The target was an S-layer homology domain-containing protein from Paenibacillus, or possibly one domain of it. The binder was a nanobody, numbered sequentially along its chain rather than by an antibody scheme.

Target: MLVRAFDLRDDGTPLNWNDVKETDWHYTVIAAAKQAGLVQGTGKDRFEPNRPITRQEMAVMAAKALGAFTSTPAAANAESVLVRFKDREAIASYAAKAVAMLAQAGIVKGTGSGLFYPKGEGNRAQAAVIDWNIVQKKE

Starting nanobody: DVQLQESGGGLVQAGGSLRLSCAASGSISSFAAMGWWRQAPGKEREFVARIRRRGRIKLADSVKGRFTISIDSAENTLALQMNRLKPEDTAVYYCFAFAGDLYWGQGTQVTVSS

In silico complex, binder last:
């Protein structure tokens, strides 16, 4: 999908998060996600795009978006889906259903050695991109 | 924080109609999506209908042609018009909204008798 694929335009409305710069390549996606109601700030006019979050936290955010925008059911057999990950015992209980749902949907694949890495580092900008891609793919 | 409150549930005969409403504490026009899921006794929660910004609608196959989802901007409510109701539509209906996070209402019971 080309730059036009986001179907949102900068209409001159300010993104009132002072820590998201127009020169960043992810600016357009974060602005589109905010305008679409997919993301929230952290308070005090900030989004914190580079704030670290764990892979299992990103999975929870992505699963919520998937459930809200598609008819994808919750994973009925989360434990059986998670067997594909050798480190499944490290996945926190709050994230297990989310990781299973994403794995079953083909959104999360794990590494070539079969690991999910639930405490692996990502950031809030990456989470926003994932949510935006979920919304675009399923529509 | 978004608070959602459903109303309009009740008992209705098969073939009848009901209109559910979901009042929201925040401006619905700013939400990414709103919609309905339902859960019948002993079954998993199932998708019913969703409306996105710009009015894009998705309905479950089981309710297409019978249910209509809409937003009333003046009342700041989401509505689900349910026509030609069947006993298998009996469930608790939950309103949801996605506004930076996912929010749920408490649910309203719909019972369709034969």

The site combined helices bearing the target's Gln35, Ala36, Lys64 and Gly67 through Phe69 with loops bearing Gly37 through Gln40, Thr70, Ser71 and Glu139. All structures and outcomes were computed from modelled interfaces, and none was measured. Each design was built on and compared with the best so far, called the reference.

## Design 1: position 98

Isoleucine in place of Phe98, in CDR3, ranked worse. The original ring lay against the target's Leu38, Lys64, Ala65, Ala68 and Phe69. The variant could not be placed reliably, but a smaller, branched side chain probably covered this largely nonpolar patch less well.

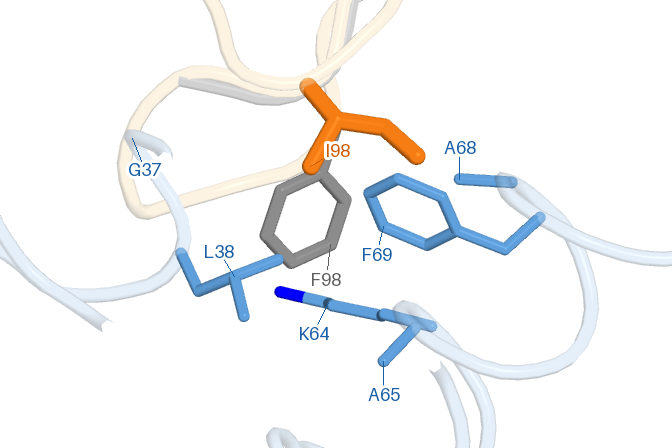
Isoleucine (orange) in place of Phe98 (gray), laid onto the reference pose, with target residues including Leu38, Lys64 and Phe69 in blue. The close-ups each come from a single predicted structure, whose polar contacts are dashed; the text goes by what most predictions agree on, which may be fewer bonds.

## Design 2: positions 98 and 103

Lysines in place of Phe98 and Tyr103 came out behind in the prediction, with no dependable pose. Tyr103 had only grazed the target's Gln40. At position 98, lysine would bring positive charge to a nonpolar patch beside the target's Lys64, a plausible liability, although the two changes were not separated.

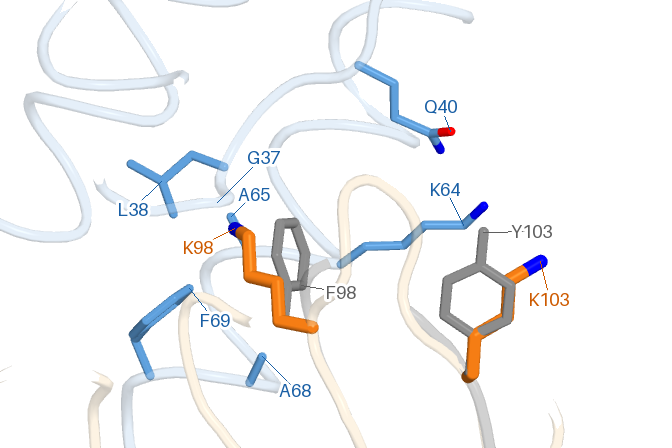
Lysines in place of Phe98 and Tyr103, overlaid on the reference pose near the target's Leu38, Gln40, Lys64 and Phe69.

## Design 3: positions 96 and 100

With leucine in place of Phe96 and asparagine in place of Gly100, both in CDR3, the design ranked worse. Phe96 had rested on the target's Ala68, while Gly100 made a backbone-to-backbone hydrogen bond with its Gly37. The new arrangement was uncertain, and either lost packing or crowding of that bond could have contributed.

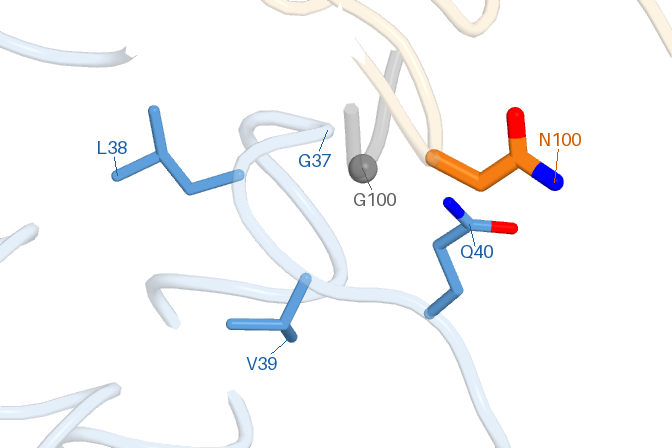
Asparagine in place of Gly100, overlaid on the reference pose beside the target's Gly37 through Gln40.

## Design 4: position 30

Arginine in place of Ser30, in CDR1, came out behind in the prediction. The serine had merely brushed the target's Gly37, and the arginine had no reliable placement, so the contacts did not explain the loss. The starting nanobody remained the reference.

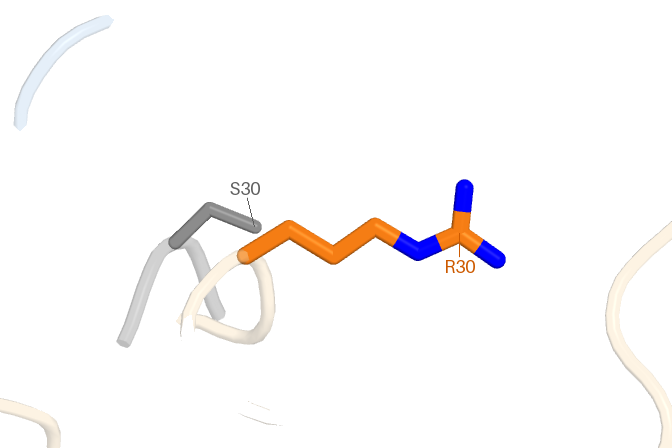
Arginine in place of Ser30, with no target residue near enough to draw.

## Design 5: position 58

Histidine in place of Lys58, in CDR2, ranked far better and became the reference. Whereas the lysine had scarcely reached the target's Ser71, the histidine lay against its Glu139.

Other contacts shifted too. The binder's framework Trp37 gained a hydrogen bond to the backbone of the target's Gly67, and the binder's Arg50 gained packing and a backbone hydrogen bond at the target's Thr70. Meanwhile the binder's Ala32 lost touch with the target's Leu38, and its Arg52 gave up a salt bridge to Glu139. The compact ring may have let the nanobody settle more favorably against exposed target backbone.

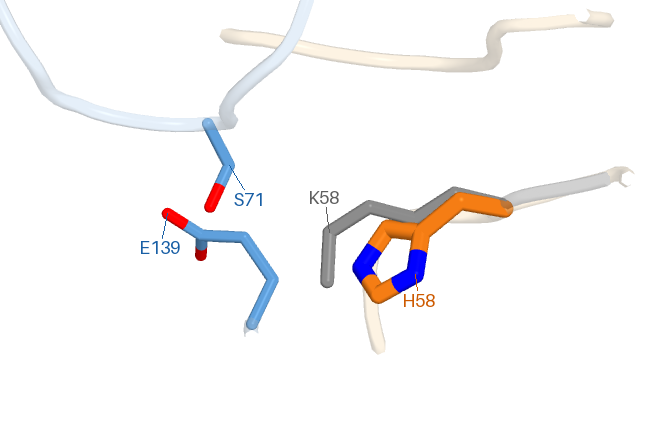
Histidine in place of Lys58, with the target's Ser71 and Glu139.

## Design 6: positions 54 and 100

Glycine in place of Arg54, in CDR2, together with alanine in place of Gly100, came out ahead in the prediction. Arg54 had sat near the target's similarly charged Arg9; the glycine made no lasting contact. Ala100 kept the backbone bond to the target's Gly37 and added packing against Val39 and Gln40, although the binder's Ala99 lost a backbone hydrogen bond to Gln40. Relief of repulsion, the added methyl group, or both may have helped. Both changes were carried forward.

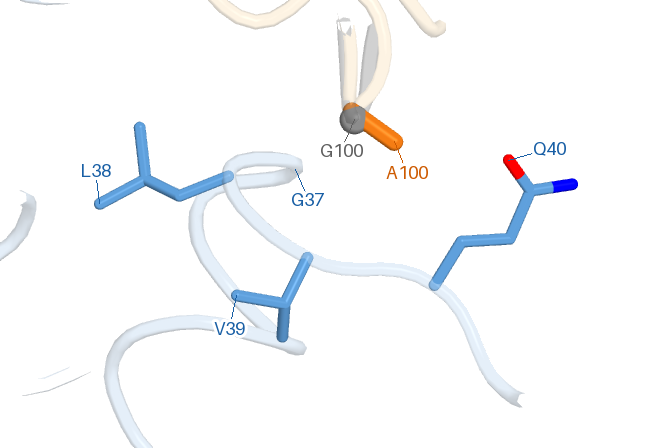
Alanine in place of Gly100, beside the target's Gly37, Leu38, Val39 and Gln40.

## Design 7: position 96

Serine in place of Phe96 ranked far worse. The phenyl ring had covered the target's Ala68, which a short, polar side chain would be poorly suited to do. Lost nonpolar contact was thus a likely cause, though the variant's pose was unresolved.

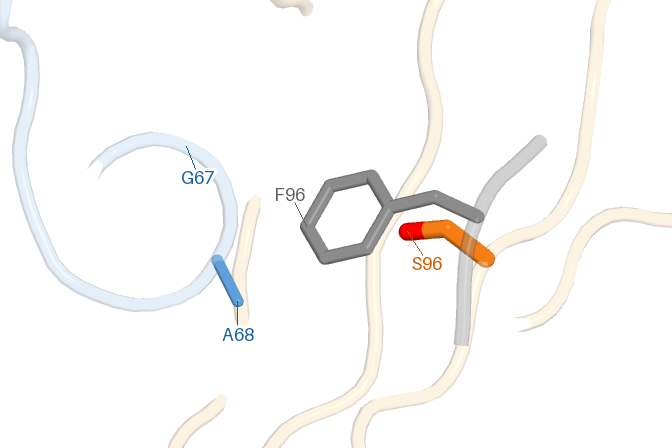
Serine in place of Phe96, near the target's Gly67 and Ala68.

## Design 8: position 32

The design with arginine in place of Ala32, in CDR1, fell far behind in the prediction. Alanine had fitted against the target's Gly37 and Phe69. No convincing pose emerged for arginine, whose long, charged side chain probably found too little room there.

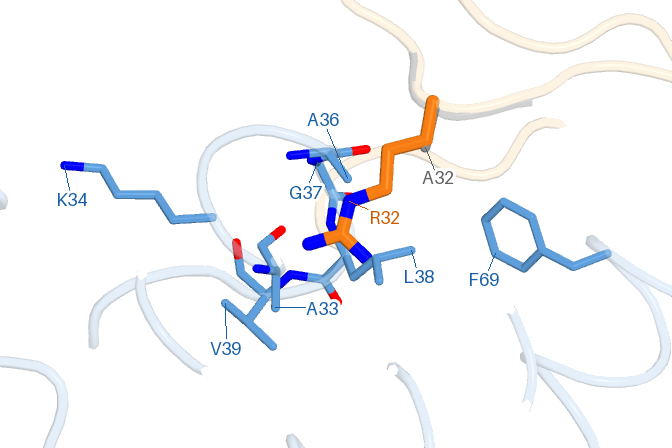
Arginine in place of Ala32, overlaid on the reference pose near the target's Gly37, Leu38 and Phe69.

## Design 9: position 52

Histidine in place of Arg52, in CDR2, ranked far worse and left the pose uncertain. In the reference, the arginine lay on the target's Phe69 and hydrogen-bonded to the backbone of both Phe69 and Val135. Histidine, shorter and with fewer hydrogen-bond donors, presumably could not span those partners.

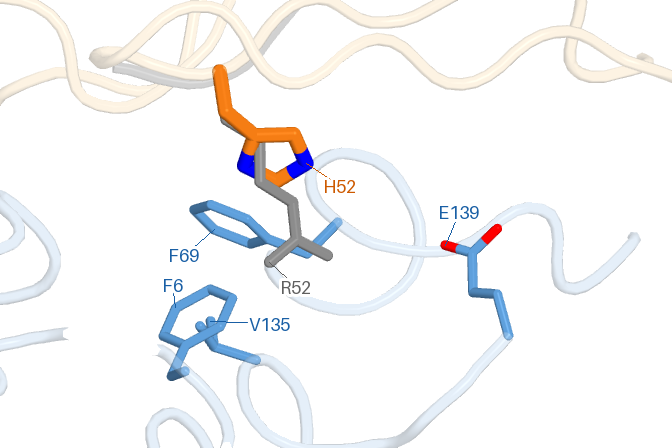
Histidine in place of Arg52, overlaid on the reference pose with the target's Phe6, Phe69, Val135 and Glu139.

## Design 10: positions 100 and 101

Threonine in place of Ala100 and glutamate in place of Asp101 together came out far behind in the prediction. Ala100 had sat close against the target's Gly37, Val39 and Gln40, and Asp101 had formed a salt bridge with its Lys64. Threonine's branch might have crowded the loop, or glutamate's extra length might have misplaced the charge. Neither change was isolated, and no trustworthy pose was found.

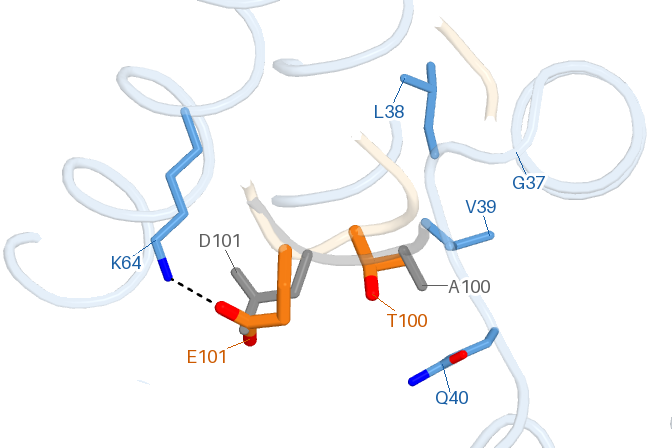
Threonine in place of Ala100 and glutamate in place of Asp101, with the target's Gly37 through Gln40 and Lys64.

## Design 11: position 98

Leucine in place of Phe98 ranked far worse, without a settled pose. The ring still contacted the target's Leu38, Lys64, Ala68 and Phe69 in the reference. Since isoleucine had also lost ground, hydrophobicity alone seemed insufficient: the patch apparently suited a broad, flat aromatic group.

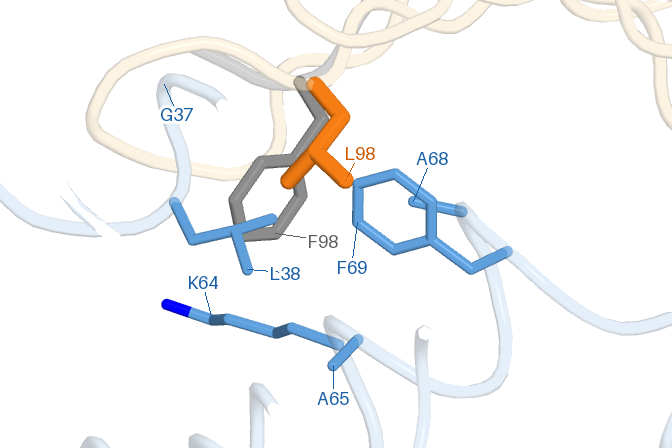
Leucine in place of Phe98, overlaid on the reference pose among the target's Leu38, Lys64, Ala68 and Phe69.

## Design 12: position 99

Arginine in place of Ala99, in CDR3, came out ahead in the prediction and was retained in the new reference. Old and new residues alike only skimmed the target's Gly37, so direct contacts offered no explanation for the gain.

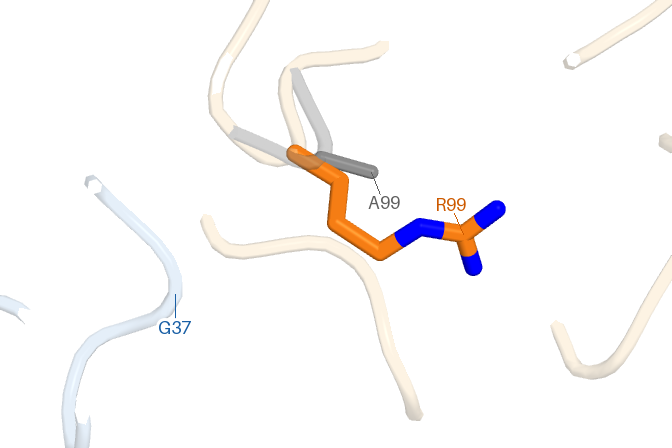
Arginine in place of Ala99, near the target's Gly37.

## Design 13: position 33

With glutamate in place of Ala33, in CDR1, the design ranked far worse. The alanine's methyl group had rested on the target's Phe69. Glutamate could not be positioned with confidence, but it would have introduced both bulk and charge against that nonpolar ring.

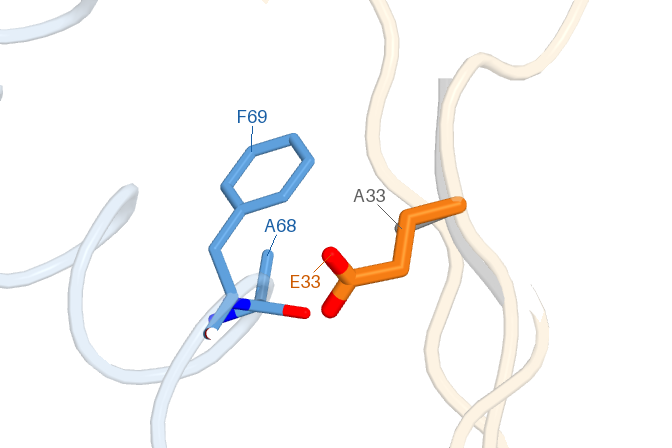
Glutamate in place of Ala33, overlaid on the reference pose by the target's Ala68 and Phe69.

## Design 14: positions 101 and 102

Glutamate in place of Asp101, paired with glutamine in place of Leu102, fell far behind in the prediction and gave no reliable pose. Both original CDR3 residues had leaned on the target's Lys64, with aspartate also pairing with its charge. The changes may have disturbed that salt bridge or the nonpolar packing beside it. Glutamate had now appeared in two losing designs, but never alone.

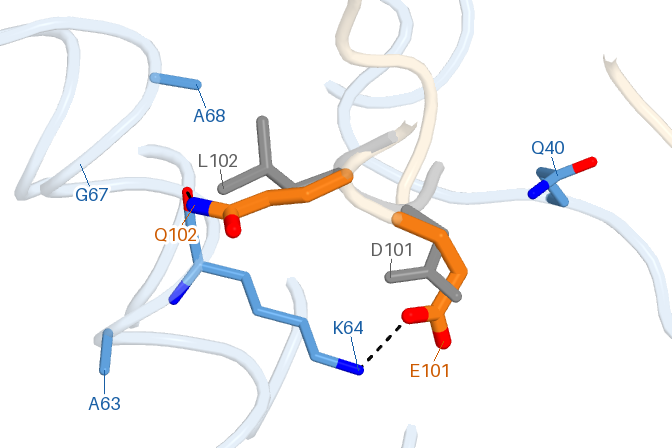
Glutamate in place of Asp101 and glutamine in place of Leu102, with target residues including Gln40, Lys64 and Ala68.

## Design 15: position 29

Leucine in place of Ser29, in CDR1, ranked about level with the reference and was not kept. Neither side chain held a contact with the target, so the added nonpolar surface apparently had nothing to meet.

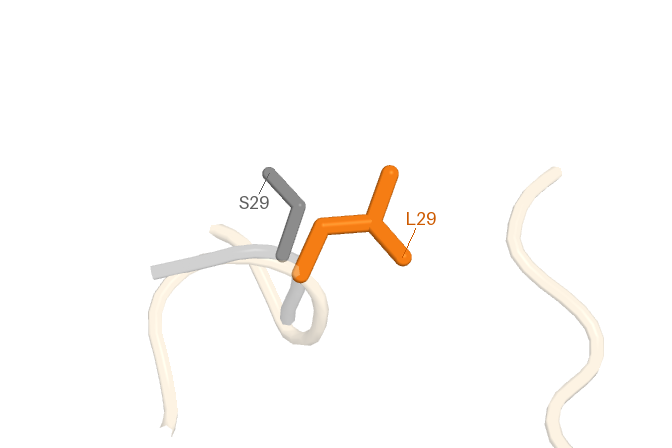
Leucine in place of Ser29, with no target residue within drawing range.

## Design 16: position 33

Leucine in place of Ala33 ranked far worse, and its pose was undetermined. It replaced the small group touching the target's Phe69 with a larger, still nonpolar one. Taken with the glutamate result, this suggested that space was limiting here regardless of charge.

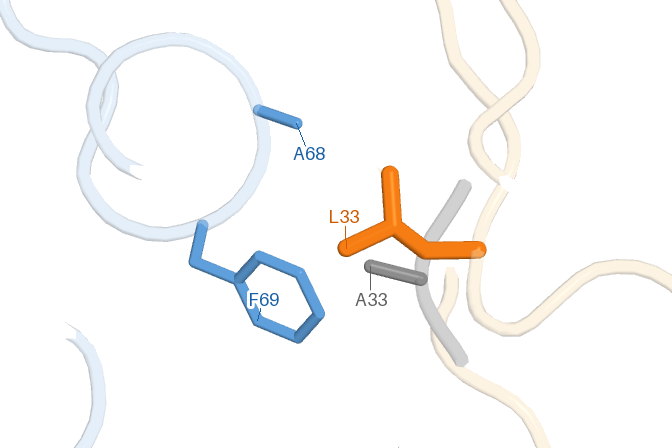
Leucine in place of Ala33, with the target's Ala68 and Phe69.

## The resulting nanobody

Design 12 was the best overall, carrying glycine in place of Arg54, histidine in place of Lys58, arginine in place of Ala99 and alanine in place of Gly100. It came out far ahead of the start in the prediction, with moderate confidence in its modelled interface.

Final nanobody: DVQLQESGGGLVQAGGSLRLSCAASGSISSFAAMGWWRQAPGKEREFVARIRRGGRIHLADSVKGRFTISIDSAENTLALQMNRLKPEDTAVYYCFAFRADLYWGQGTQVTVSS

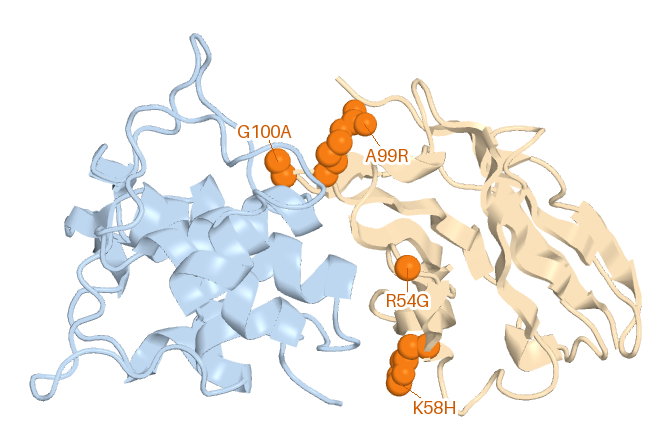
The whole final complex, with the target pale blue, the binder pale orange and side chains that differ from the start as orange spheres.

## What the predictions favored

The predictions favored a close fit around the target's Ala68 and Phe69, with phenylalanines at binder positions 96 and 98 and small alanines at 32 and 33. Long arginines at 50 and 52 reached the target's backbone, as did Arg53 and Trp37, although only position 52 among these was varied. Histidine at 58 gave the largest predicted gain.

In CDR3, the favored arrangement set a small residue at 100 against the target's Gly37 loop, with aspartate at 101 and leucine at 102 meeting its Lys64; the evidence here came from paired changes. Arginine was preferred to alanine at 99 for reasons that remained unclear.

The predictions argued against bulk at 32 or 33, loss of the rings at 96 or 98, a shorter side chain at 52, arginine at 30 and, more tentatively, positive charge at 54 near the target's Arg9.